Interviewer: The binder covers a surface of helices and loops on an NADPH-dependent FMN reductase-like domain-containing protein from Chloroflexota.

The target is: MKVVGICGSPRKGNTEWMLRKLLEGAAKAGAETELILLREKNIRWCDGCLSCEAGGKRRKGVCRIQDDMQEIYPRLVEAGGLAFGTPVYFELLSGQLKNFMDRTCPIWPKLELKRVVGIAVAEEGIGKAVDNLKTYSNLCGMLWVGSVTALAKTPKQVSQDKNVEGRLERLGRKLVSASKA

The starting minibinder, with 73 residues, is: SEFTAEELREMIEQLRERIQELQERIERFERVAKETKDKEEARQLREIIKNAQARIKQAQGRVKAVMRELREQ

Predicted complex (target, then binder):
Amino acid sequence: MKVVGICGSPRKGNTEWMLRKLLEGAAKAGAETELILLREKNIRWCDGCLSCEAGGKRRKGVCRIQDDMQEIYPRLVEAGGLAFGTPVYFELLSGQLKNFMDRTCPIWPKLELKRVVGIAVAEEGIGKAVDNLKTYSNLCGMLWVGSVTALAKTPKQVSQDKNVEGRLERLGRKLVSASKA
Amino acid sequence: SEFTAEELREMIEQLRERIQELQERIERFERVAKETKDKEEARQLREIIKNAQARIKQAQGRVKAVMRELREQ
């Protein structure tokens, strides 16, 4: 069973660290894991052409934009569990993660019944970031398993928090257990 | 008029396909909700079904409005 982590941070830091610890917990529970760092991918904005919609009129399930999203689609469809991580910008999820979510339009029905967890890191407050992830999950027909959030003002500050580390490991194991049900 | 008759007919067809997809989603999720023993998952499945039903109602209303505009051309 595969678990795919999606990191929406534009920089290396707490969000990526948290996702890696969650994925370590998933791996200990027997999952194959991978982490996709969106900052390392060339993913253009959705242009709204809608060619990926409508089953009989357009190429359903295919986006015409040829970029790194094309290699990611099958990895998402194959995954049994997904983990999304975001820094909190303006009390919302990051623009990188939102851009990624827009680009899942061709395949979003194939995400049905997958289990999903969320991670959010903020300097002062989480705002709507976890709600953003839950809203996307609900729309795609995925089942929310849980989240871990943290407050941090500096890079690597979260890595010094053994409580957060333990919660991340447990959430990763829970994601795998829920995905087998 | 902002749209041609051809465009209006295409909009109707797309809305009806969307309604059918949502109906099929509801059927799948109802089957899963009937079988799940996890109360939190059941709650989430019911919420997803309710949202899909609301979207069907909205799409059906849009079909009627577009058909009315098409008849007036």
């Amino acid at each position: 069973m595969k678990v795919v982590g999606i990191c929406g941070s534009p920089r290396k830091g707490n969000t990526e660290w948290m996702l890696r610890k969650l994925l370590e917990g998933a791996a200990k529970a027997g999952a194959e894991t991978e982490l996709i760092l969106l900052r390392e991918k060339n993913i253009r904005w959705c242009d709204g052409c809608l060619s990926c919609e409508a089953g009989g009129k357009r190429r359903k399930g295919v986006c015409r934009i040829q970029d790194d999203m094309q290699e990611i689609y099958p990895r998402l469809v194959e995954a049994g569990g997904l983990a999304f991580g975001t820094p909190v910008y303006f009390e919302l999820l990051s623009g990188q993660l939102k851009n990624f979510m827009d680009r899942t339009c061709p395949i979003w029905p194939k995400l049905e019944l997958k289990r999903v967890v969320g991670i959010a890191v903020a300097e002062e407050g989480i705002g709507k970031a976890v709600d953003n992830l839950k809203t996307y999950s609900n729309l795609c027909g995925m089942l929310w398993v849980g989240s871990v959030t943290a407050l941090a003002k500096t890079p690597k500050q979260v890595s010094q928090d053994k409580n957060v580390e333990g919660r991340l490991e447990r959430l990763g194991r829970k994601l795998v257990s829920a995905s087998k049900a | 008029s902002e749209f041609t008759a051809e465009e209006l007919r295409e909009m109707i067809e797309q809305l009806r396909e969307r309604i059918q997809e949502l109906q099929e989603r509801i059927e799948r999720f109802e089957r899963v909700a009937k079988e799940t023993k996890d109360k939190e998952e059941a709650r989430q499945l019911r919420e997803i079904i309710k949202n899909a039903q609301a979207r069907i109602k909205q799409a059906q209303g849009r079909v009627k409005a577009v058909m009315r505009e098409l008849r007036e051309q």

Designer: Two binder helices lie across that surface. Every structure and change in binding here is computed, not measured. Edited residues are always the binder's, and the partners they touch are the target's.

Interviewer: The first trial puts arginine in place of Glu7, asparagine in place of Glu17 and leucine in place of Val32. Glu7 has no stable partner, Glu17 grazes Gly56, and Val32 rests on Leu113. Which way does affinity shift?

Designer: Upward, the prediction says, making this the current lead. Arg7 brushes Leu50, Asn17 skims Ala54 through Gly56, and Leu32 stays on Leu113. The binder's Gln14 and Arg18 also engage the target's Glu53. Shedding negative charge near that acid may help, but no edit is isolated.

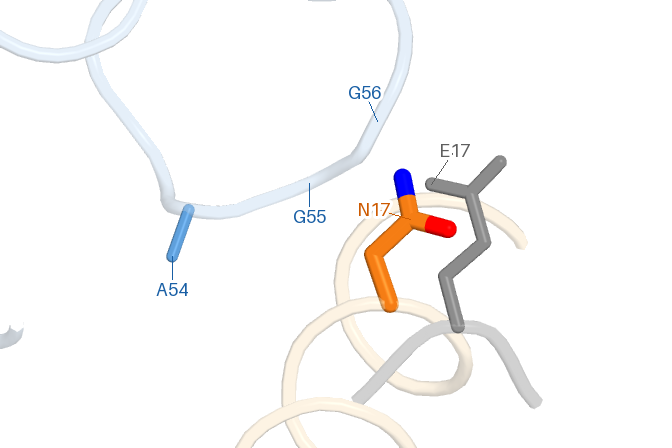
Asparagine in place of Glu17 near Ala54, Gly55 and Gly56, with the old side chain gray, the new orange and the target blue. Here and below, any dashes link polar atoms that lie close in one sampled model; a bond that most other predictions lack is treated as absent in the text.

Interviewer: Next is histidine in place of Arg25, valine in place of Leu32 and tyrosine in place of Glu41. Arg25 lies against Trp108, pairs with Glu112 and hydrogen-bonds to the Leu139 and Cys140 backbone. Leu32 meets Leu113; Glu41 meets Arg115 and Leu143. Better or worse?

Designer: Predicted binding is far worse, with no reliable placement on the target. Histidine probably lacks arginine's reach and charge, while tyrosine cannot keep the salt bridge to Arg115.

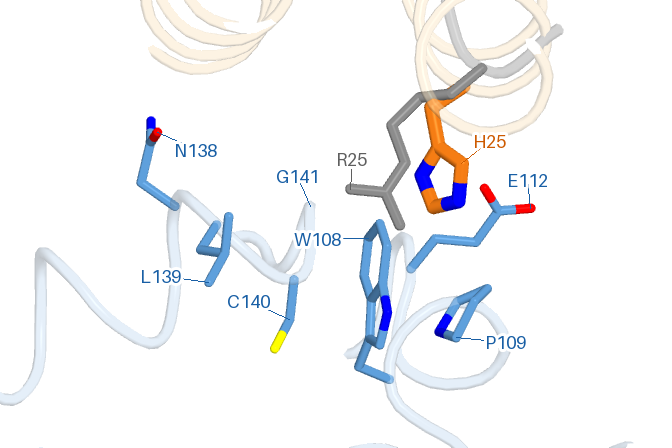
Histidine in place of Arg25, with Trp108, Glu112, Leu139 and Cys140.

Interviewer: Does alanine in place of Glu21, which only grazes Trp108 and Pro109, reduce affinity?

Designer: No, it raises predicted affinity and joins the current lead. Ala21 settles against Trp108, whose ring likely prefers a methyl group to a carboxylate. The binder's Arg7 now hydrogen-bonds to the backbone of the target's Gly48 and Cys49, although Gln14 loses its bond to Leu50.

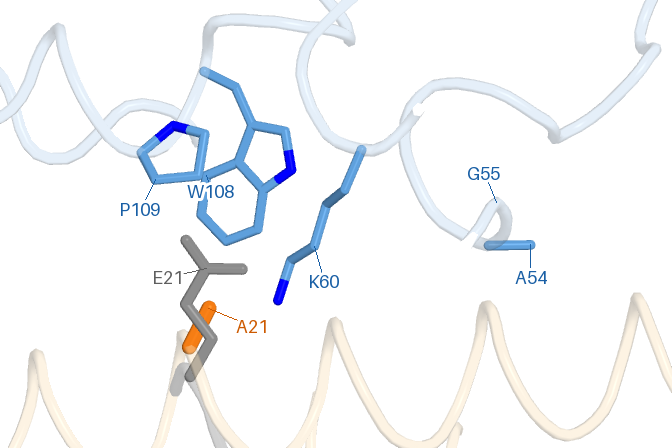
Alanine in place of Glu21, near Trp108 and Pro109.

Interviewer: Take asparagine in place of Arg18, histidine in place of Arg28 and glutamine in place of Asn51. The arginines pair with Glu53 and Glu112 respectively, and Asn51 hydrogen-bonds to Asn138. Does recognition improve?

Designer: No, it is predicted to worsen sharply, leaving the binding arrangement uncertain. Removing positive charge opposite these acids may contribute.

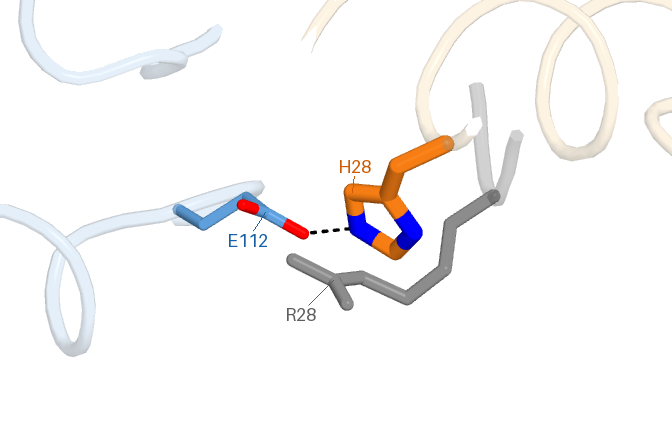
Histidine in place of Arg28, with Glu112.

Interviewer: Consider tyrosine in place of Arg7, asparagine in place of Glu10 and lysine in place of Arg25. Arg7 holds Gly48 through Leu50, Glu10 brushes that loop, and Arg25 spans Trp108, Glu112 and the Leu139–Cys140 backbone. Which direction?

Designer: Steeply downward in predicted affinity. Tyr7 and Asn10 find no lasting partners, and Lys25 keeps only the Leu139 hydrogen bond. Charge alone seems unable to replace arginine's branched, hydrogen-bonding tip.

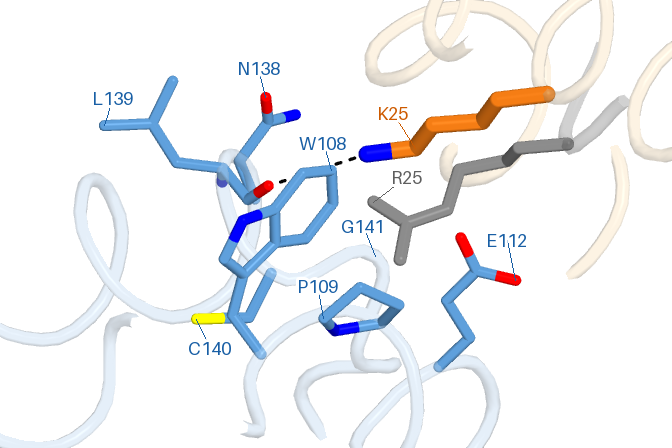
Lysine in place of Arg25, with Trp108, Glu112, Leu139 and Cys140.

Interviewer: Suppose I want tyrosine in place of Arg28, asparagine in place of Phe29 and tyrosine in place of Ile48. Arg28 pairs with Glu112, Phe29 covers Glu112, Leu113 and Gly141, and Ile48 meets Asn138 and Gly141. Is that worth ordering?

Designer: Expected binding is much worse, and no convincing complex emerges. Asparagine gives up nonpolar surface, and a tyrosine may crowd Gly141.

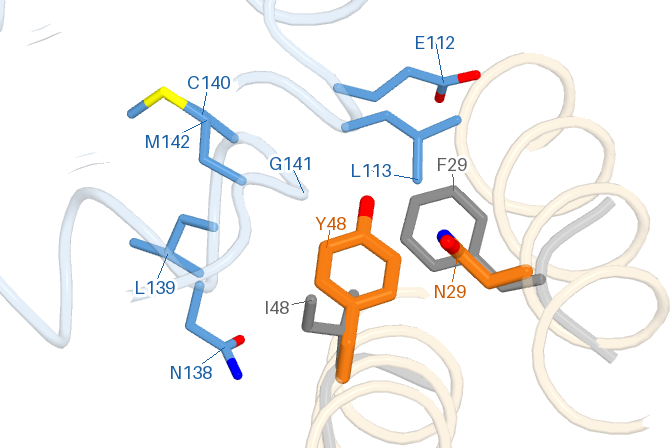
Tyrosine in place of Ile48 and asparagine in place of Phe29, overlaid on the earlier pose near Leu113, Asn138 and Gly141.

Interviewer: Another trial has phenylalanine in place of Leu22, alanine in place of Arg25 and glycine in place of Glu47. Leu22 and Arg25 both lean on Trp108; Glu47 skims Asn138. Does affinity fall?

Designer: Yes, heavily, in the prediction. Phe22 reaches Leu139 as well as Trp108, and Gly47 still skims Asn138, but Ala25 merely brushes Glu112. The lost arginine network likely matters, and glycine may loosen the helix.

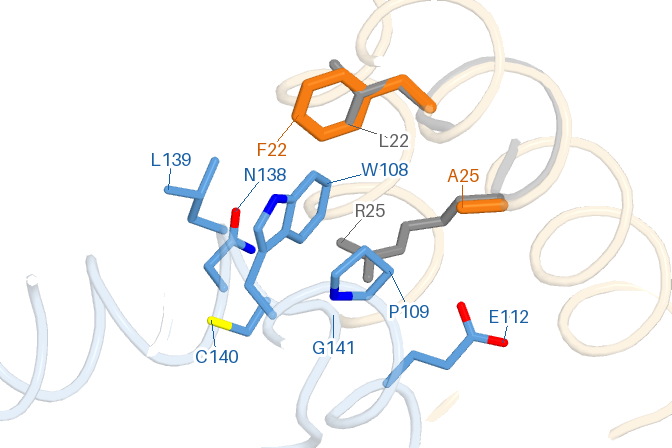
Alanine in place of Arg25 and phenylalanine in place of Leu22, near Trp108, Glu112 and Leu139.

Interviewer: What about valine in place of Arg7, tyrosine in place of Glu13 and valine in place of Arg25? Both arginines bond to target backbone, and Glu13 rests on Ala54. Is recognition improved?

Designer: No, modelled recognition is far poorer, and the binder's position is unclear. Valine's side chain cannot donate hydrogen bonds, a plausible cause.

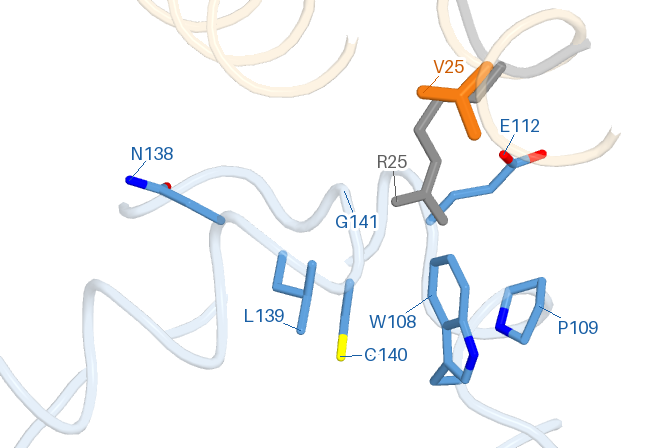
Valine in place of Arg25, with Trp108, Glu112, Leu139 and Cys140.

Interviewer: Now isoleucine in place of Glu10, serine in place of Glu13 and alanine in place of Gln14. Glu10 grazes Cys49, Leu50 and Ala54; Glu13 meets Ala54; Gln14 touches Leu50 and Ala54 and hydrogen-bonds to Glu53. Where does affinity go?

Designer: Predicted affinity rises, and these edits enter the current lead. Ile10 nestles against Leu50, Ser13 bonds to the Ala54 backbone, and Ala14 fits against Glu53 and Ala54. Together they probably give a closer, less acidic fit.

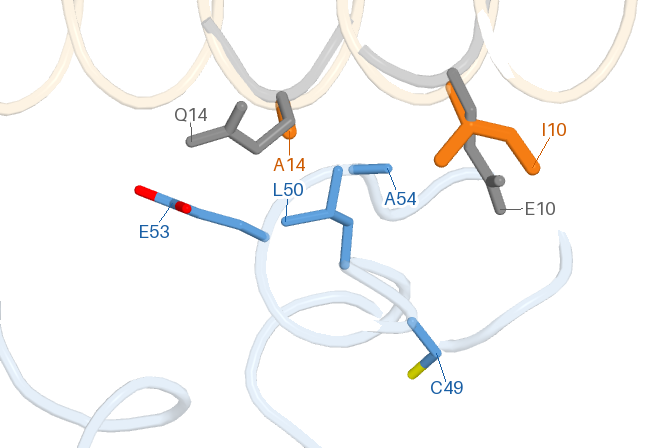
Alanine in place of Gln14 and isoleucine in place of Glu10, beside Leu50, Glu53 and Ala54.

Interviewer: Try glutamine in place of Asn17, tyrosine in place of Gln44 and asparagine in place of Glu47. Asn17 bonds to the Glu53 backbone, Gln44 to the Trp144 backbone, and Glu47 skims Asn138. Better or worse?

Designer: Far worse, as predicted binding goes. Gln17 switches to Lys60, Tyr44 adds Met142 and Leu143, and Asn47 changes little. The binder's Arg7, Met11 and Ala14 lose some contacts, but the size of the drop is not clearly explained.

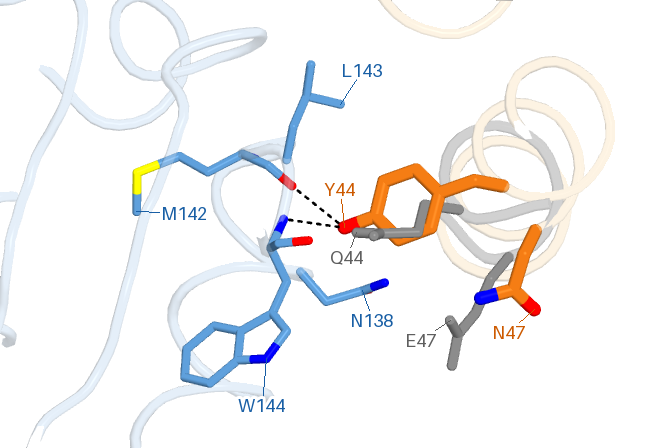
Tyrosine in place of Gln44 and asparagine in place of Glu47, near Asn138, Leu143 and Trp144.

Interviewer: Here is phenylalanine in place of Leu22, glutamine in place of Arg28 and glutamate in place of Leu45. They currently touch Trp108, Glu112 and Leu143 respectively. Is affinity reduced?

Designer: Yes, predicted affinity falls greatly, and no dependable fit appears. Glutamine cannot form the salt bridge, and glutamate probably suits nonpolar Leu143 poorly.

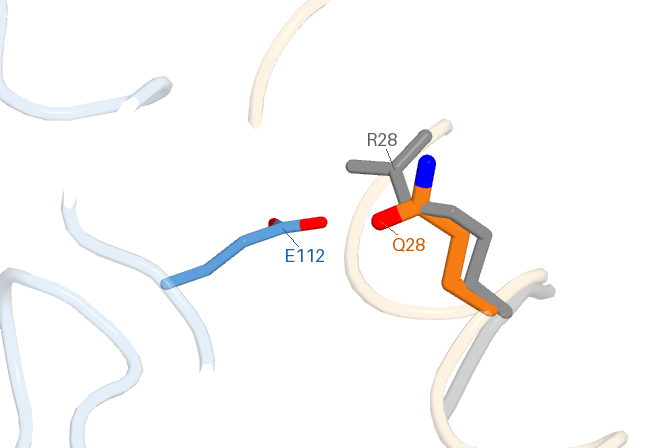
Glutamine in place of Arg28, overlaid on the earlier pose beside Glu112.

Interviewer: Does glutamine in place of Glu6, which has no regular partner, improve recognition?

Designer: No, predicted recognition is about the same, so the current lead stands. Gln6 also stays unengaged.

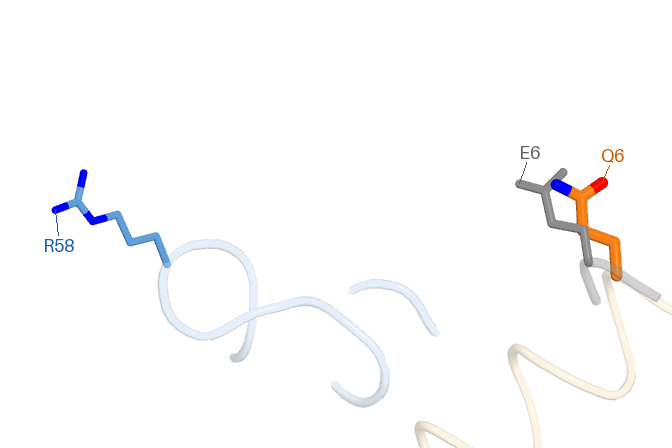
Glutamine in place of Glu6, with the target's Arg58.

Interviewer: Which way does threonine in place of Glu30, also without a partner, move affinity?

Designer: Neither way appreciably, by prediction, and it is not kept. Thr30 likewise sits clear of the target.

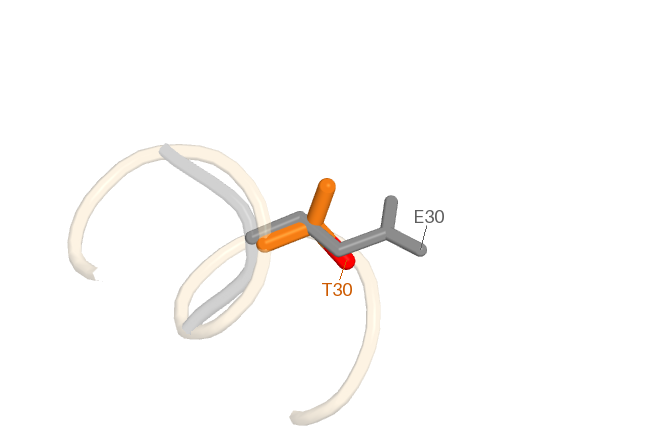
Threonine in place of Glu30, with no target residue close enough to draw.

Interviewer: Would you order glycine in place of Arg7, threonine in place of Leu22 and tyrosine in place of Phe29? Arg7 holds Gly48 through Leu50, Leu22 meets Trp108, and Phe29 covers Glu112, Leu113 and Gly141.

Designer: Expected binding is much worse. Gly7 lets go, Thr22 hardly reaches Trp108, and Tyr29 hydrogen-bonds to Glu112 but leaves Gly141. The binder's Arg25 and Arg55 also lose their bonds to Leu139. These losses likely outweigh the new bond.

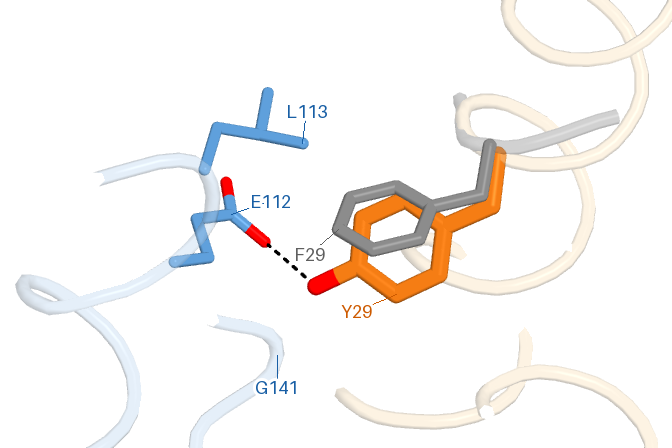
Tyrosine in place of Phe29, with Glu112, Leu113 and Gly141.

Interviewer: Take leucine in place of Met11, lysine in place of Arg25 and alanine in place of Leu45. Met11 meets Leu50, Arg25 has its network around Trp108, and Leu45 meets Leu143. Does affinity drop?

Designer: Yes, predicted affinity is lower. Leu11 keeps Leu50, but Lys25 retains only Trp108 and Ala45 loses Leu143. Either loss could be responsible.

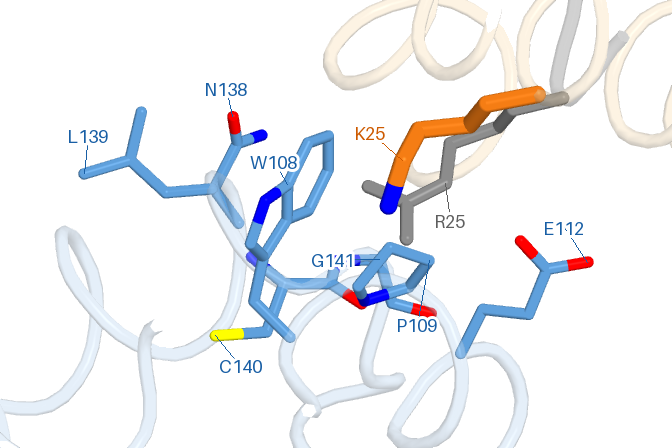
Lysine in place of Arg25, with Trp108, Glu112, Leu139 and Cys140.

Interviewer: Does lysine in place of Arg18, which pairs with Glu53, improve recognition?

Designer: No, modelled recognition is essentially unaffected, so the current lead stays. Lys18 drops the salt bridge and just brushes Trp108, suggesting that this pairing is dispensable.

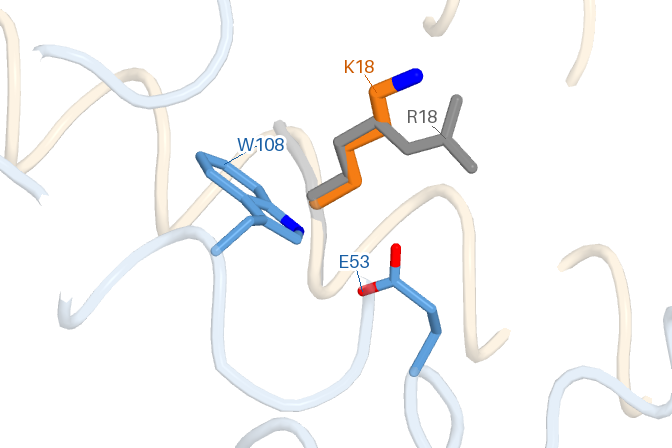
Lysine in place of Arg18, with Glu53 and Trp108.

Interviewer: Which design is best overall?

Designer: The one carrying Arg7, Ile10, Ser13, Ala14, Asn17, Ala21 and Leu32. It is predicted to bind far better than the start, with a confidently modelled interface.

Its sequence is: SEFTAERLRIMISALRNRIQALQERIERFERLAKETKDKEEARQLREIIKNAQARIKQAQGRVKAVMRELREQ

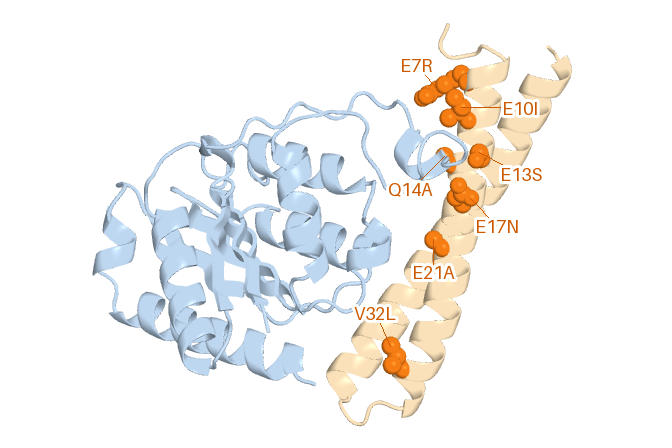
The final complex, with the target pale blue, the binder pale orange and changed side chains as orange spheres.

Interviewer: What does this target want from a binder?

Designer: The predictions favor keeping the binder's Arg25, which links the target's Trp108, Glu112 and Leu139–Cys140 backbone. Every replacement fares worse, though always alongside other edits. They also favor Arg7 at the Gly48 loop, Arg28 opposite Glu112, and Glu41 opposite Arg115.

Nonpolar binder residues suit the target's nonpolar spots: Ile10 and Met11 on Leu50, Ala21 and Leu22 on Trp108, Phe29 and Leu32 on Leu113, Leu45 on Leu143, and Ile48 on Gly141. Small, uncharged residues at 13, 14 and 17 suit Glu53 and Ala54. Ala21 is the only gain isolated by a single edit, while positions 6, 18 and 30 tolerate the changes tried.

The predictions argue against acids facing Leu50, Ala54 or Trp108, against shortening Arg7 or Arg25, and against trading nonpolar packing for polar groups.